The target is the transcriptional regulator MraZ from Eubacteriales.

Target sequence: MLLMGEYHHQIDEKSRIRIPAKLKDALGESPVILKGTDGCLFVYSQEAMNNMFATKFANNDFTQADKTKALRLLTSSTVVTEEDKQGRILLPQNLIKHAGIVKNIVTIGAFDRVEIWSEERWNAYANLDSDDYDECLKKIASKEA

Starting minibinder sequence: SENERKAKKLRELIELLKEEIKEIEEMVKENPDDKQLKRKAKFLKGLKEYTKAELKKVEEKIQ

This is the structural model for those sequences.
């Protein structure tokens, strides 16, 4: 269940994309998309989303209002995808606007989810400071992070 | 016990899901051409069934 890799592709003129084939099998049918951090989109399999939700509720003391709010945010803020006959999914405009997507996109595996980035934002994020990347790897190796 | 507390929380989640499913099904009836509502209703039903399976696992640990 570890999603990995970096895939460069494009959104078409009708706001549709194809999820890279290597990531598609792990996501299963009708993955869900929501606004992600750092101006990307998060994509989860329905199974991963179900597990996260049930686990959070089983292991935490939430008020009734918090539980209801979480469920309503889940239904209102997510997009449950469906592929068309050509294997493409539609990205609604609010998600495209959130992600700053114009044409070129980078889709990555991020272990428990897939992330969709505009190419411009991904390049800035990944290369904003090459010293930060090296420092991140050093922290992981040294256990100082 | 810890398993009894988890089971109670999962039962509460199931009841909340029943309520949200009922509400979204009414929205589907009012908006029969809205495919995203239908997909969200199916997703919530799947979450309920998943949660029921987790509850059963937890209940087996209490017995």
């Amino acid at each position: 269940m570890l999603l990995m890799g970096e895939y460069h592709h494009q959104i078409d003129e009708k706001s549709r994309i194809r999820i890279p084939a290597k990531l598609k099998d792990a996501l299963g049918e009708s993955p869900v998309i929501l606004k992600g951090t750092d101006g990307c989109l998060f994509v989860y399999s329905q199974e991963a989303m179900n597990n996260m939700f049930a686990t959070k509720f089983a292991n935490n003391d939430f008020t009734q209002a918090d539980k209801t709010k979480a469920l309503r945010l889940l239904t209102s803020s997510t997009v449950v995808t469906e592929e068309d006959k050509q294997g493409r999914i539609l990205l609604p405009q609010n998600l495209i606007k959130h992600a700053g997507i114009v044409k070129n996109i980078v889709t990555i595996g991020a272990f428990d989810r897939v992330e969709i980035w505009s190419e411009e934002r991904w390049n800035a994020y990944a290369n904003l400071d090459s010293d930060d990347y090296d420092e991140c790897l050093k922290k992981i190796a040294s256990k100082e992070a | 016990s810890e398993n009894e507390r988890k089971a109670k929380k999962l039962r509460e989640l199931i009841e909340l899901l029943k309520e949200e499913i009922k509400e979204i099904e009414e929205m589907v009836k009012e908006n029969p051409d809205d495919k995203q509502l239908k997909r969200k209703a199916k997703f919530l039903k799947g979450l309920k069934e998943y949660t029921k399976a987790e509850l059963k696992k937890v209940e087996e640990k209490i017995q």

All structures and changes in binding described here were predicted by computation, not measured.

The first design, K9N+E12D+K35R, outperformed the starting binder in silico. On binder helix 1, Asn9 gave up lysine's salt bridge to target Asp61 but added hydrogen bonds to the target's Ala58 backbone and Lys67. The shorter Asp12 kept the salt bridge to target Lys67, and on helix 2, Arg35 formed a new one with target Glu82. Any of these may have helped, and all three substitutions were carried forward in the reference, the best design so far.

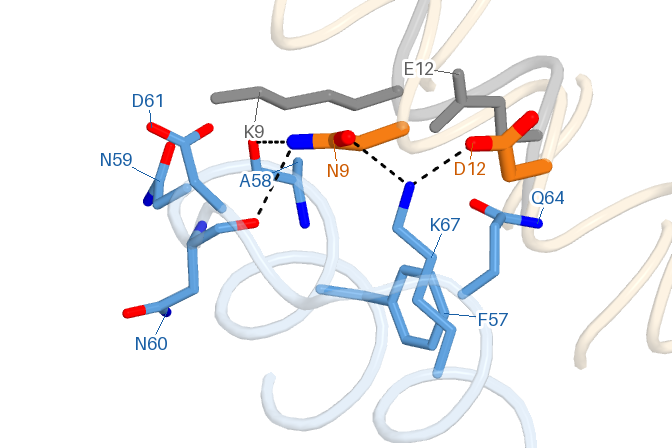
K9N+E12D near target Ala58, Asn60, Asp61 and Lys67, with old side chains gray, new ones orange and target residues blue. Each close-up shows one of several predicted models, with close polar atoms joined by dashes; only those that persist from model to model count as bonds in the text.

N9R+E20Y+K40M left predicted binding about level with the reference and was not kept. Binder Arg9 retained the hydrogen bond to the target's Ala58 backbone and paired with its Asp61. Binder Met40 lost the bond to the backbone of target Thr75, while Tyr20 bonded to that threonine, so gains and losses may have cancelled.

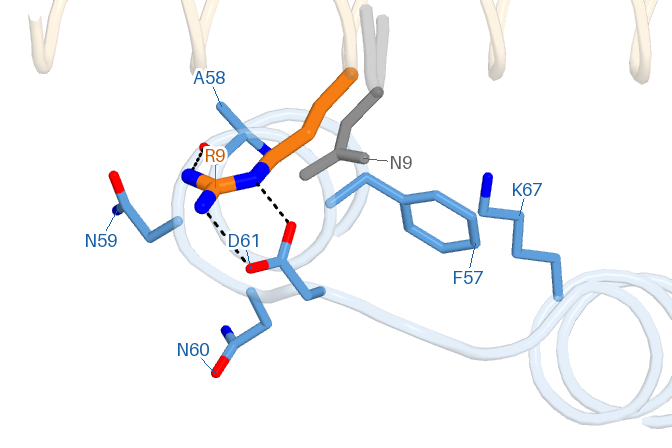
N9R beside target Phe57, Ala58, Asn60 and Asp61.

K6R+L10S+L47I was predicted to diminish binding. Binder Arg6 added a hydrogen bond to target Asn59, and Ile47 still lay against target Asn50 and Phe53, but the small Ser10 hardly reached target Ala58. Losing leucine's nonpolar cover there is a plausible cause.

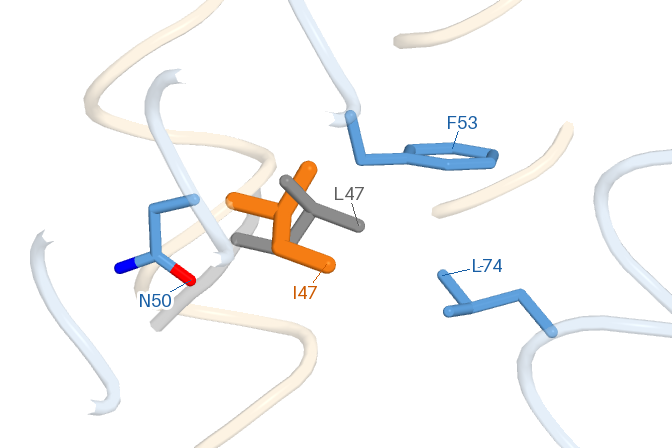
L47I with target Asn50, Phe53 and Leu74.

Y50L+T51M came out far behind in the prediction. In the reference, binder Tyr50 rested on target Asn50, Asn51 and Ala54 and hydrogen-bonded to Asn51, while binder Thr51 only grazed Ala54. Leucine cannot make that bond, but the new binder could not be placed reliably, leaving the cause uncertain.

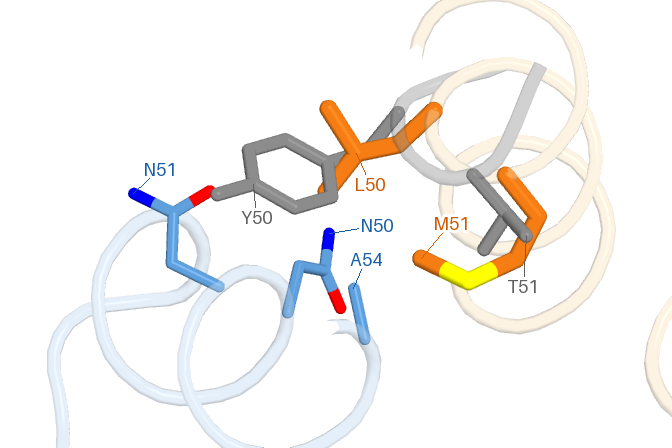
Y50L+T51M near target Asn50, Asn51 and Ala54.

For R5N+D12E+L44V, the predicted effect was neutral. Binder Asn5 replaced a salt bridge to target Asp61 with a hydrogen bond, and Glu12 remained paired with target Lys67. Binder Val44, like the leucine before it, made only light contact with target Thr75. Either acid seemed acceptable at position 12.

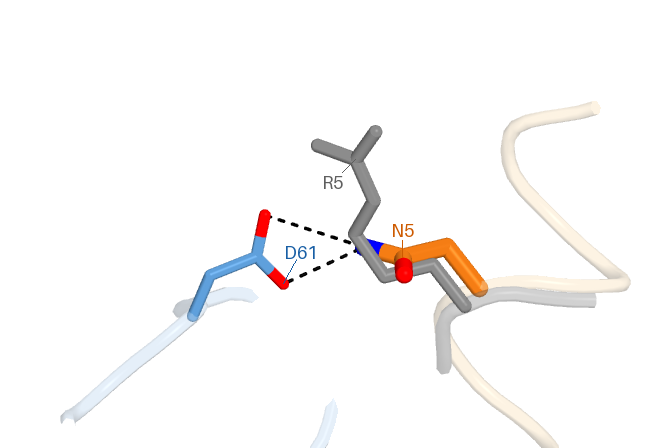
R5N beside target Asp61.

N9S+Q36W was predicted to destabilize the complex greatly. Binder Ser9 lost asparagine's hydrogen bonds to target Ala58, Asn60 and Lys67. Binder Trp36 found nonpolar contacts with target Val79, Leu90 and Pro92, but gave up glutamine's bond to the target's Val80 backbone. The added surface apparently could not make up for the missing polar contacts.

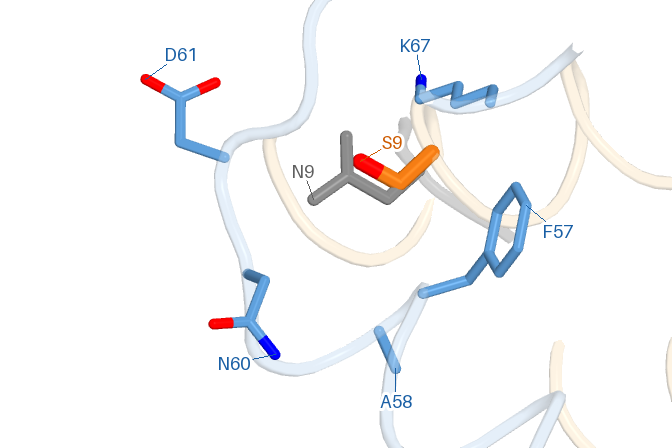
N9S among target Phe57, Ala58, Asn60 and Lys67.

K40R+Y50D underperformed by a wide margin in silico. Binder Arg40 extended its backbone bonding from target Thr75 to Ser76 and Thr78. Binder Asp50 bonded to target Asn50 but lost the ring's contacts with target Asn51 and Ala54. A short, charged group may be costly where an aromatic ring had covered the target helix.

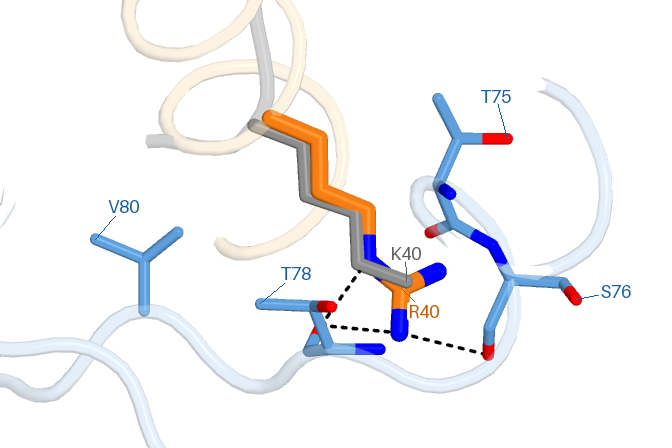
K40R with target Thr75, Ser76, Thr78 and Val80.

The predicted effect of N9H+L10M was negative. Binder His9 hydrogen-bonded to target Asn60, Asp61 and Lys67, but no longer to the Ala58 backbone, while Met10 preserved leucine's contact with that alanine. Either the missing bond or methionine's greater flexibility could have been responsible.

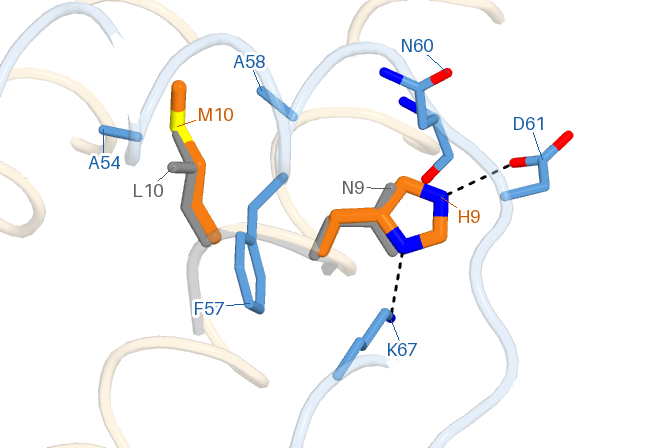
N9H+L10M near target Ala58, Asn60, Asp61 and Lys67.

R5K+N9S+D12E was predicted to diminish binding sharply. Binder Lys5 made no lasting contact with target Asp61, and Ser9 again lacked asparagine's hydrogen bonds. Binder Glu12 kept its salt bridge to target Lys67 and had been tolerated earlier. Serine, now common to two large setbacks, was the likeliest cause, perhaps being too short to reach its partners.

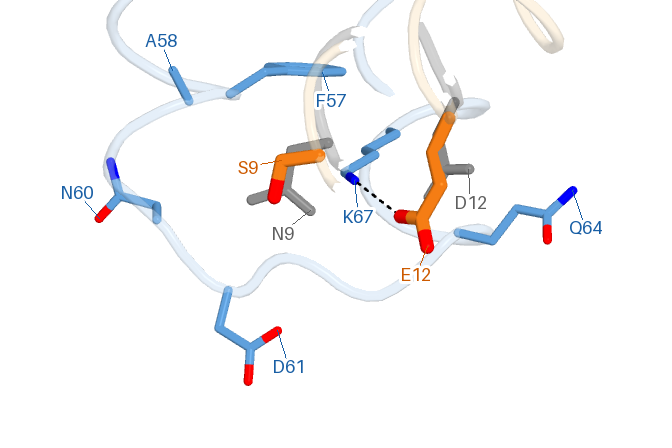
N9S+D12E near target Ala58, Asn60 and Lys67.

D12L+L16H+L47A came out behind in the prediction. Binder His16 added contact with target Leu71, but Leu12 could not pair with target Lys67, and Ala47 lost target Phe53 and scarcely reached Asn50. The cost may have come from the lost charge pair, the lost hydrophobic bulk or both.

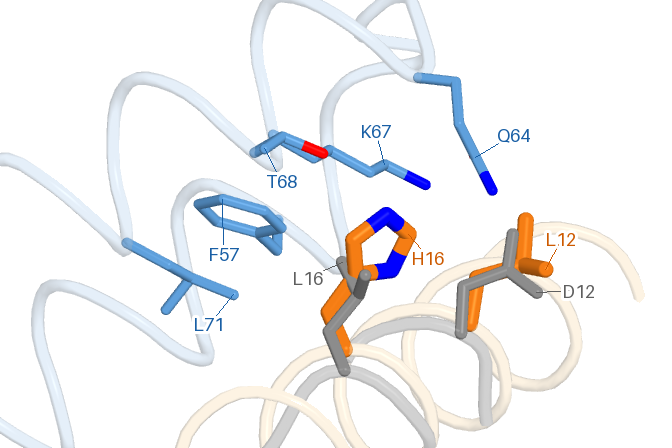
D12L+L16H with target Gln64, Lys67 and Leu71.

With L13Y+L16Y+R39Q, the predicted effect was strongly negative. Both binder tyrosines reached target Leu71, but binder Asp12 lost its salt bridge to target Lys67, and Gln39 reduced another, with target Glu82, to a hydrogen bond. The bulky rings may have crowded this patch and disturbed the target lysine.

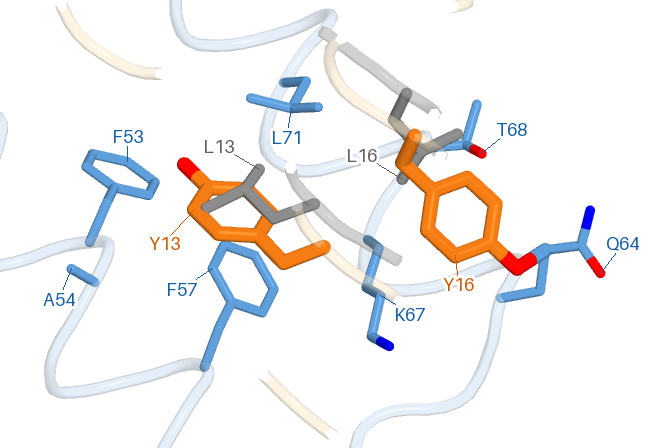
L13Y+L16Y among target Phe53, Phe57, Lys67 and Leu71.

L16V+E20P roughly matched the reference in silico. Binder Val16 lay against target Lys67 and Thr68, whereas Pro20 lost target Thr75 and only brushed Leu71. Proline usually disrupts a helix, and the contacts did not explain why it was tolerated.

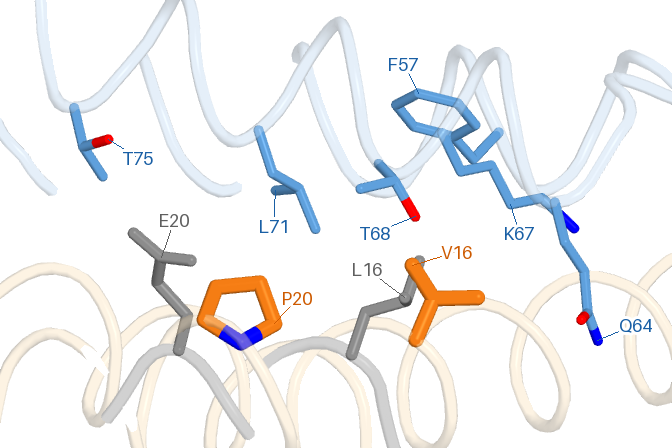
L16V+E20P near target Lys67, Thr68, Leu71 and Thr75.

K40Q+Y50S came out about even in the prediction. Binder Gln40 let go of the target's Thr75 backbone, while Ser50 still touched target Asn50 and hydrogen-bonded to Asn51. Binder helix 1 also gained hydrogen bonds around target Phe57 to Asn60. A small hydroxyl side chain could apparently stand in for tyrosine, at least in this combination.

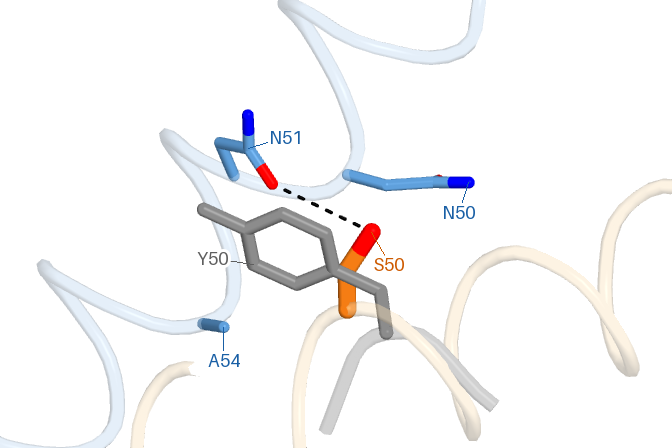
Y50S beside target Asn50, Asn51 and Ala54.

K6M+L13P+Y50K was predicted to destabilize the complex severely. Many contacts survived: binder Met6 met target Ala58, Pro13 met target Phe53 and Phe57, and Lys50 bonded to target Asn51, though it lost Ala54. Helix strain from proline or the new charge at position 50 may explain what the contacts alone did not.

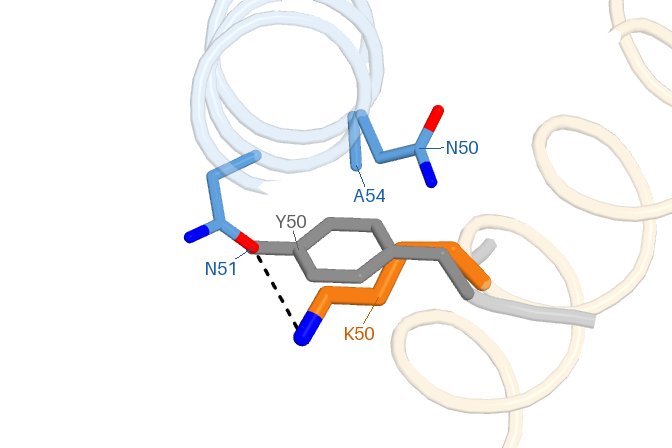
Y50K with target Asn50, Asn51 and Ala54.

R5K+R39M made little difference to predicted binding. The binder lost the salt bridges from Arg5 to target Asp61 and from Arg39 to target Glu82, while Met39 stayed against target Val80. Both pairs therefore seemed dispensable, strengthening the suspicion that Ser9 and the helix 1 tyrosines had caused the earlier setbacks.

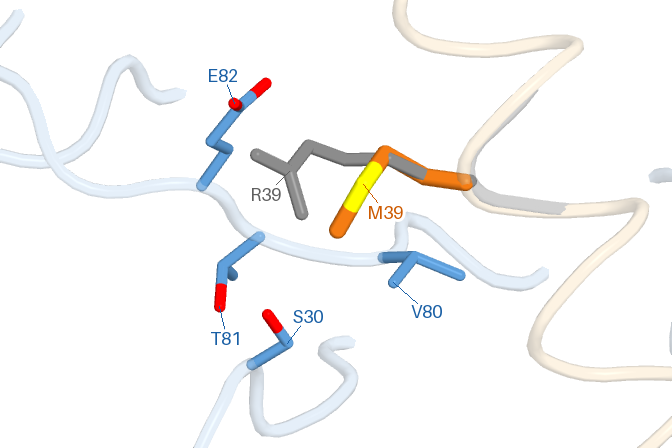
R39M near target Val80, Thr81 and Glu82.

L10K+L13I+L16R underperformed heavily in silico. Binder Lys10 hydrogen-bonded to target Ala54 and Asn59, but binder positions 6, 9 and 10 no longer nestled against target Ala58. Binder Ile13 reached that alanine and kept both target phenylalanines, and Arg16 shifted from target Lys67 to Leu71. Replacing leucines with positive charges probably suited this largely nonpolar surface poorly.

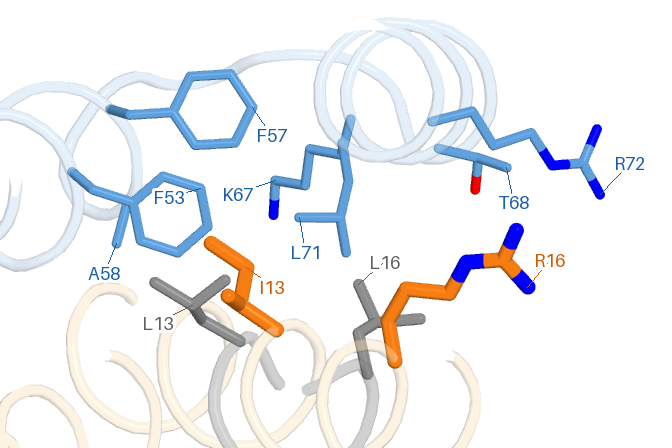
L13I+L16R among target Phe53, Phe57, Ala58, Lys67 and Leu71.

K6I+E49K was predicted to boost binding and became the new reference. Binder Ile6 only skimmed target Ala58 and Asn59, and binder position 49 had no persistent target contact before or after. The gains lay elsewhere: binder Leu13 met target Ala54, Leu16 met target Phe57, and Gln36 met target Val79. The benefit may thus have been indirect, and neither substitution could be credited alone.

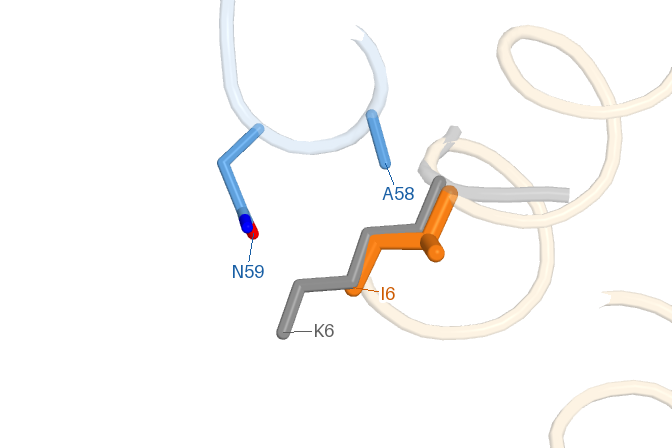
K6I beside target Ala58 and Asn59.

Against this reference, D12M+L44Q+Y50E came out far behind in the prediction. It removed binder Asp12, the partner of target Lys67, along with Leu44 on target Thr75 and Tyr50 on target Asn50, Asn51 and Ala54. No trustworthy bound arrangement emerged, so the new contacts could not be judged.

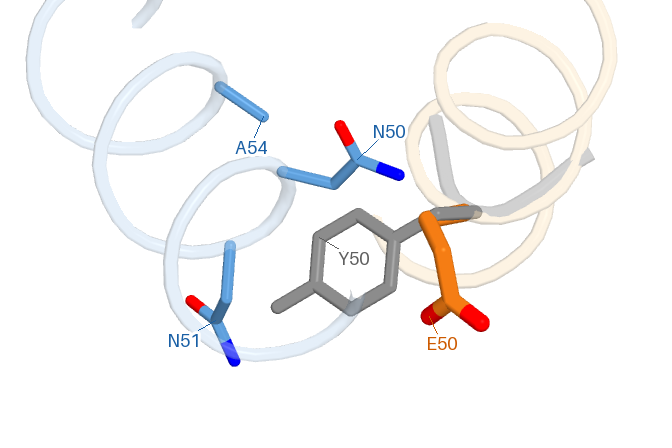
Y50E near target Asn50, Asn51 and Ala54.

L17I+E30A had an essentially neutral predicted effect and was not kept. Binder Ile17 touched target Leu71 as leucine had, and binder position 30 had no regular target partner in either form, consistent with so little change.

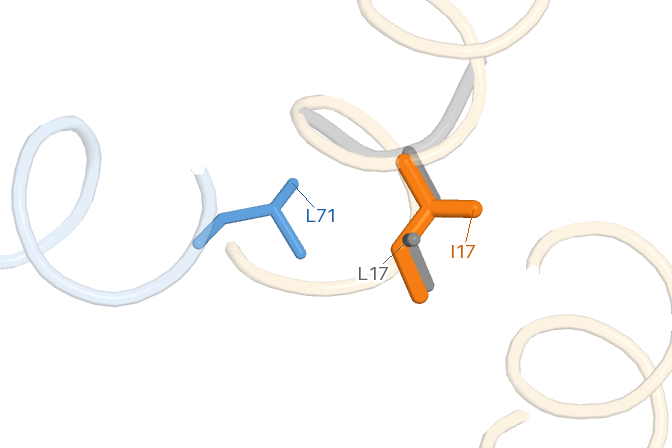
L17I beside target Leu71.

The best design overall was K6I+K9N+E12D+K35R+E49K. It far outperformed the starting binder in silico, and its interface was modelled with confidence.

Final sequence: SENERIAKNLRDLIELLKEEIKEIEEMVKENPDDRQLKRKAKFLKGLKKYTKAELKKVEEKIQ

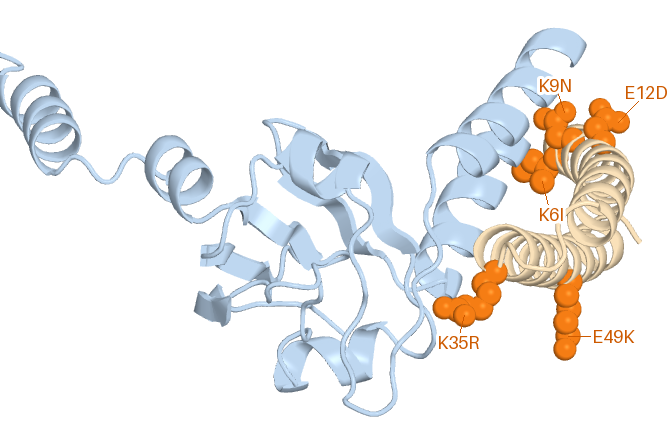
The final complex, with the target pale blue, the binder pale orange and side chains that differ from the start as orange spheres.

Taken together, the predictions favored a nonpolar center edged by polar contacts. On binder helix 1, that meant Leu10 against target Ala58, Leu13 against target Phe53 and Phe57, and aliphatic residues at 16 and 17. On helix 2, Leu47 covered target Asn50 and Phe53, and Phe43, which was never varied, lay against target Met49 and Leu74. Every design that replaced binder Leu10, Leu13 or Leu47 fell behind, although always with other substitutions present.

At the edges, the predictions favored a binder residue 9 that bonded to the target's Ala58 backbone, as asparagine and arginine did, and an acid at 12 facing target Lys67. At binder position 50 they preferred a neutral hydroxyl side chain, tyrosine or serine, bonded to target Asn51. Binder Arg35, opposite target Glu82, and the Ile6 and Lys49 pair belonged to favored combinations. The binder features to avoid, on this evidence, were serine at 9, proline or tyrosine at 13, charges at 10, 16 or 50, and leucine at 50 together with methionine at 51.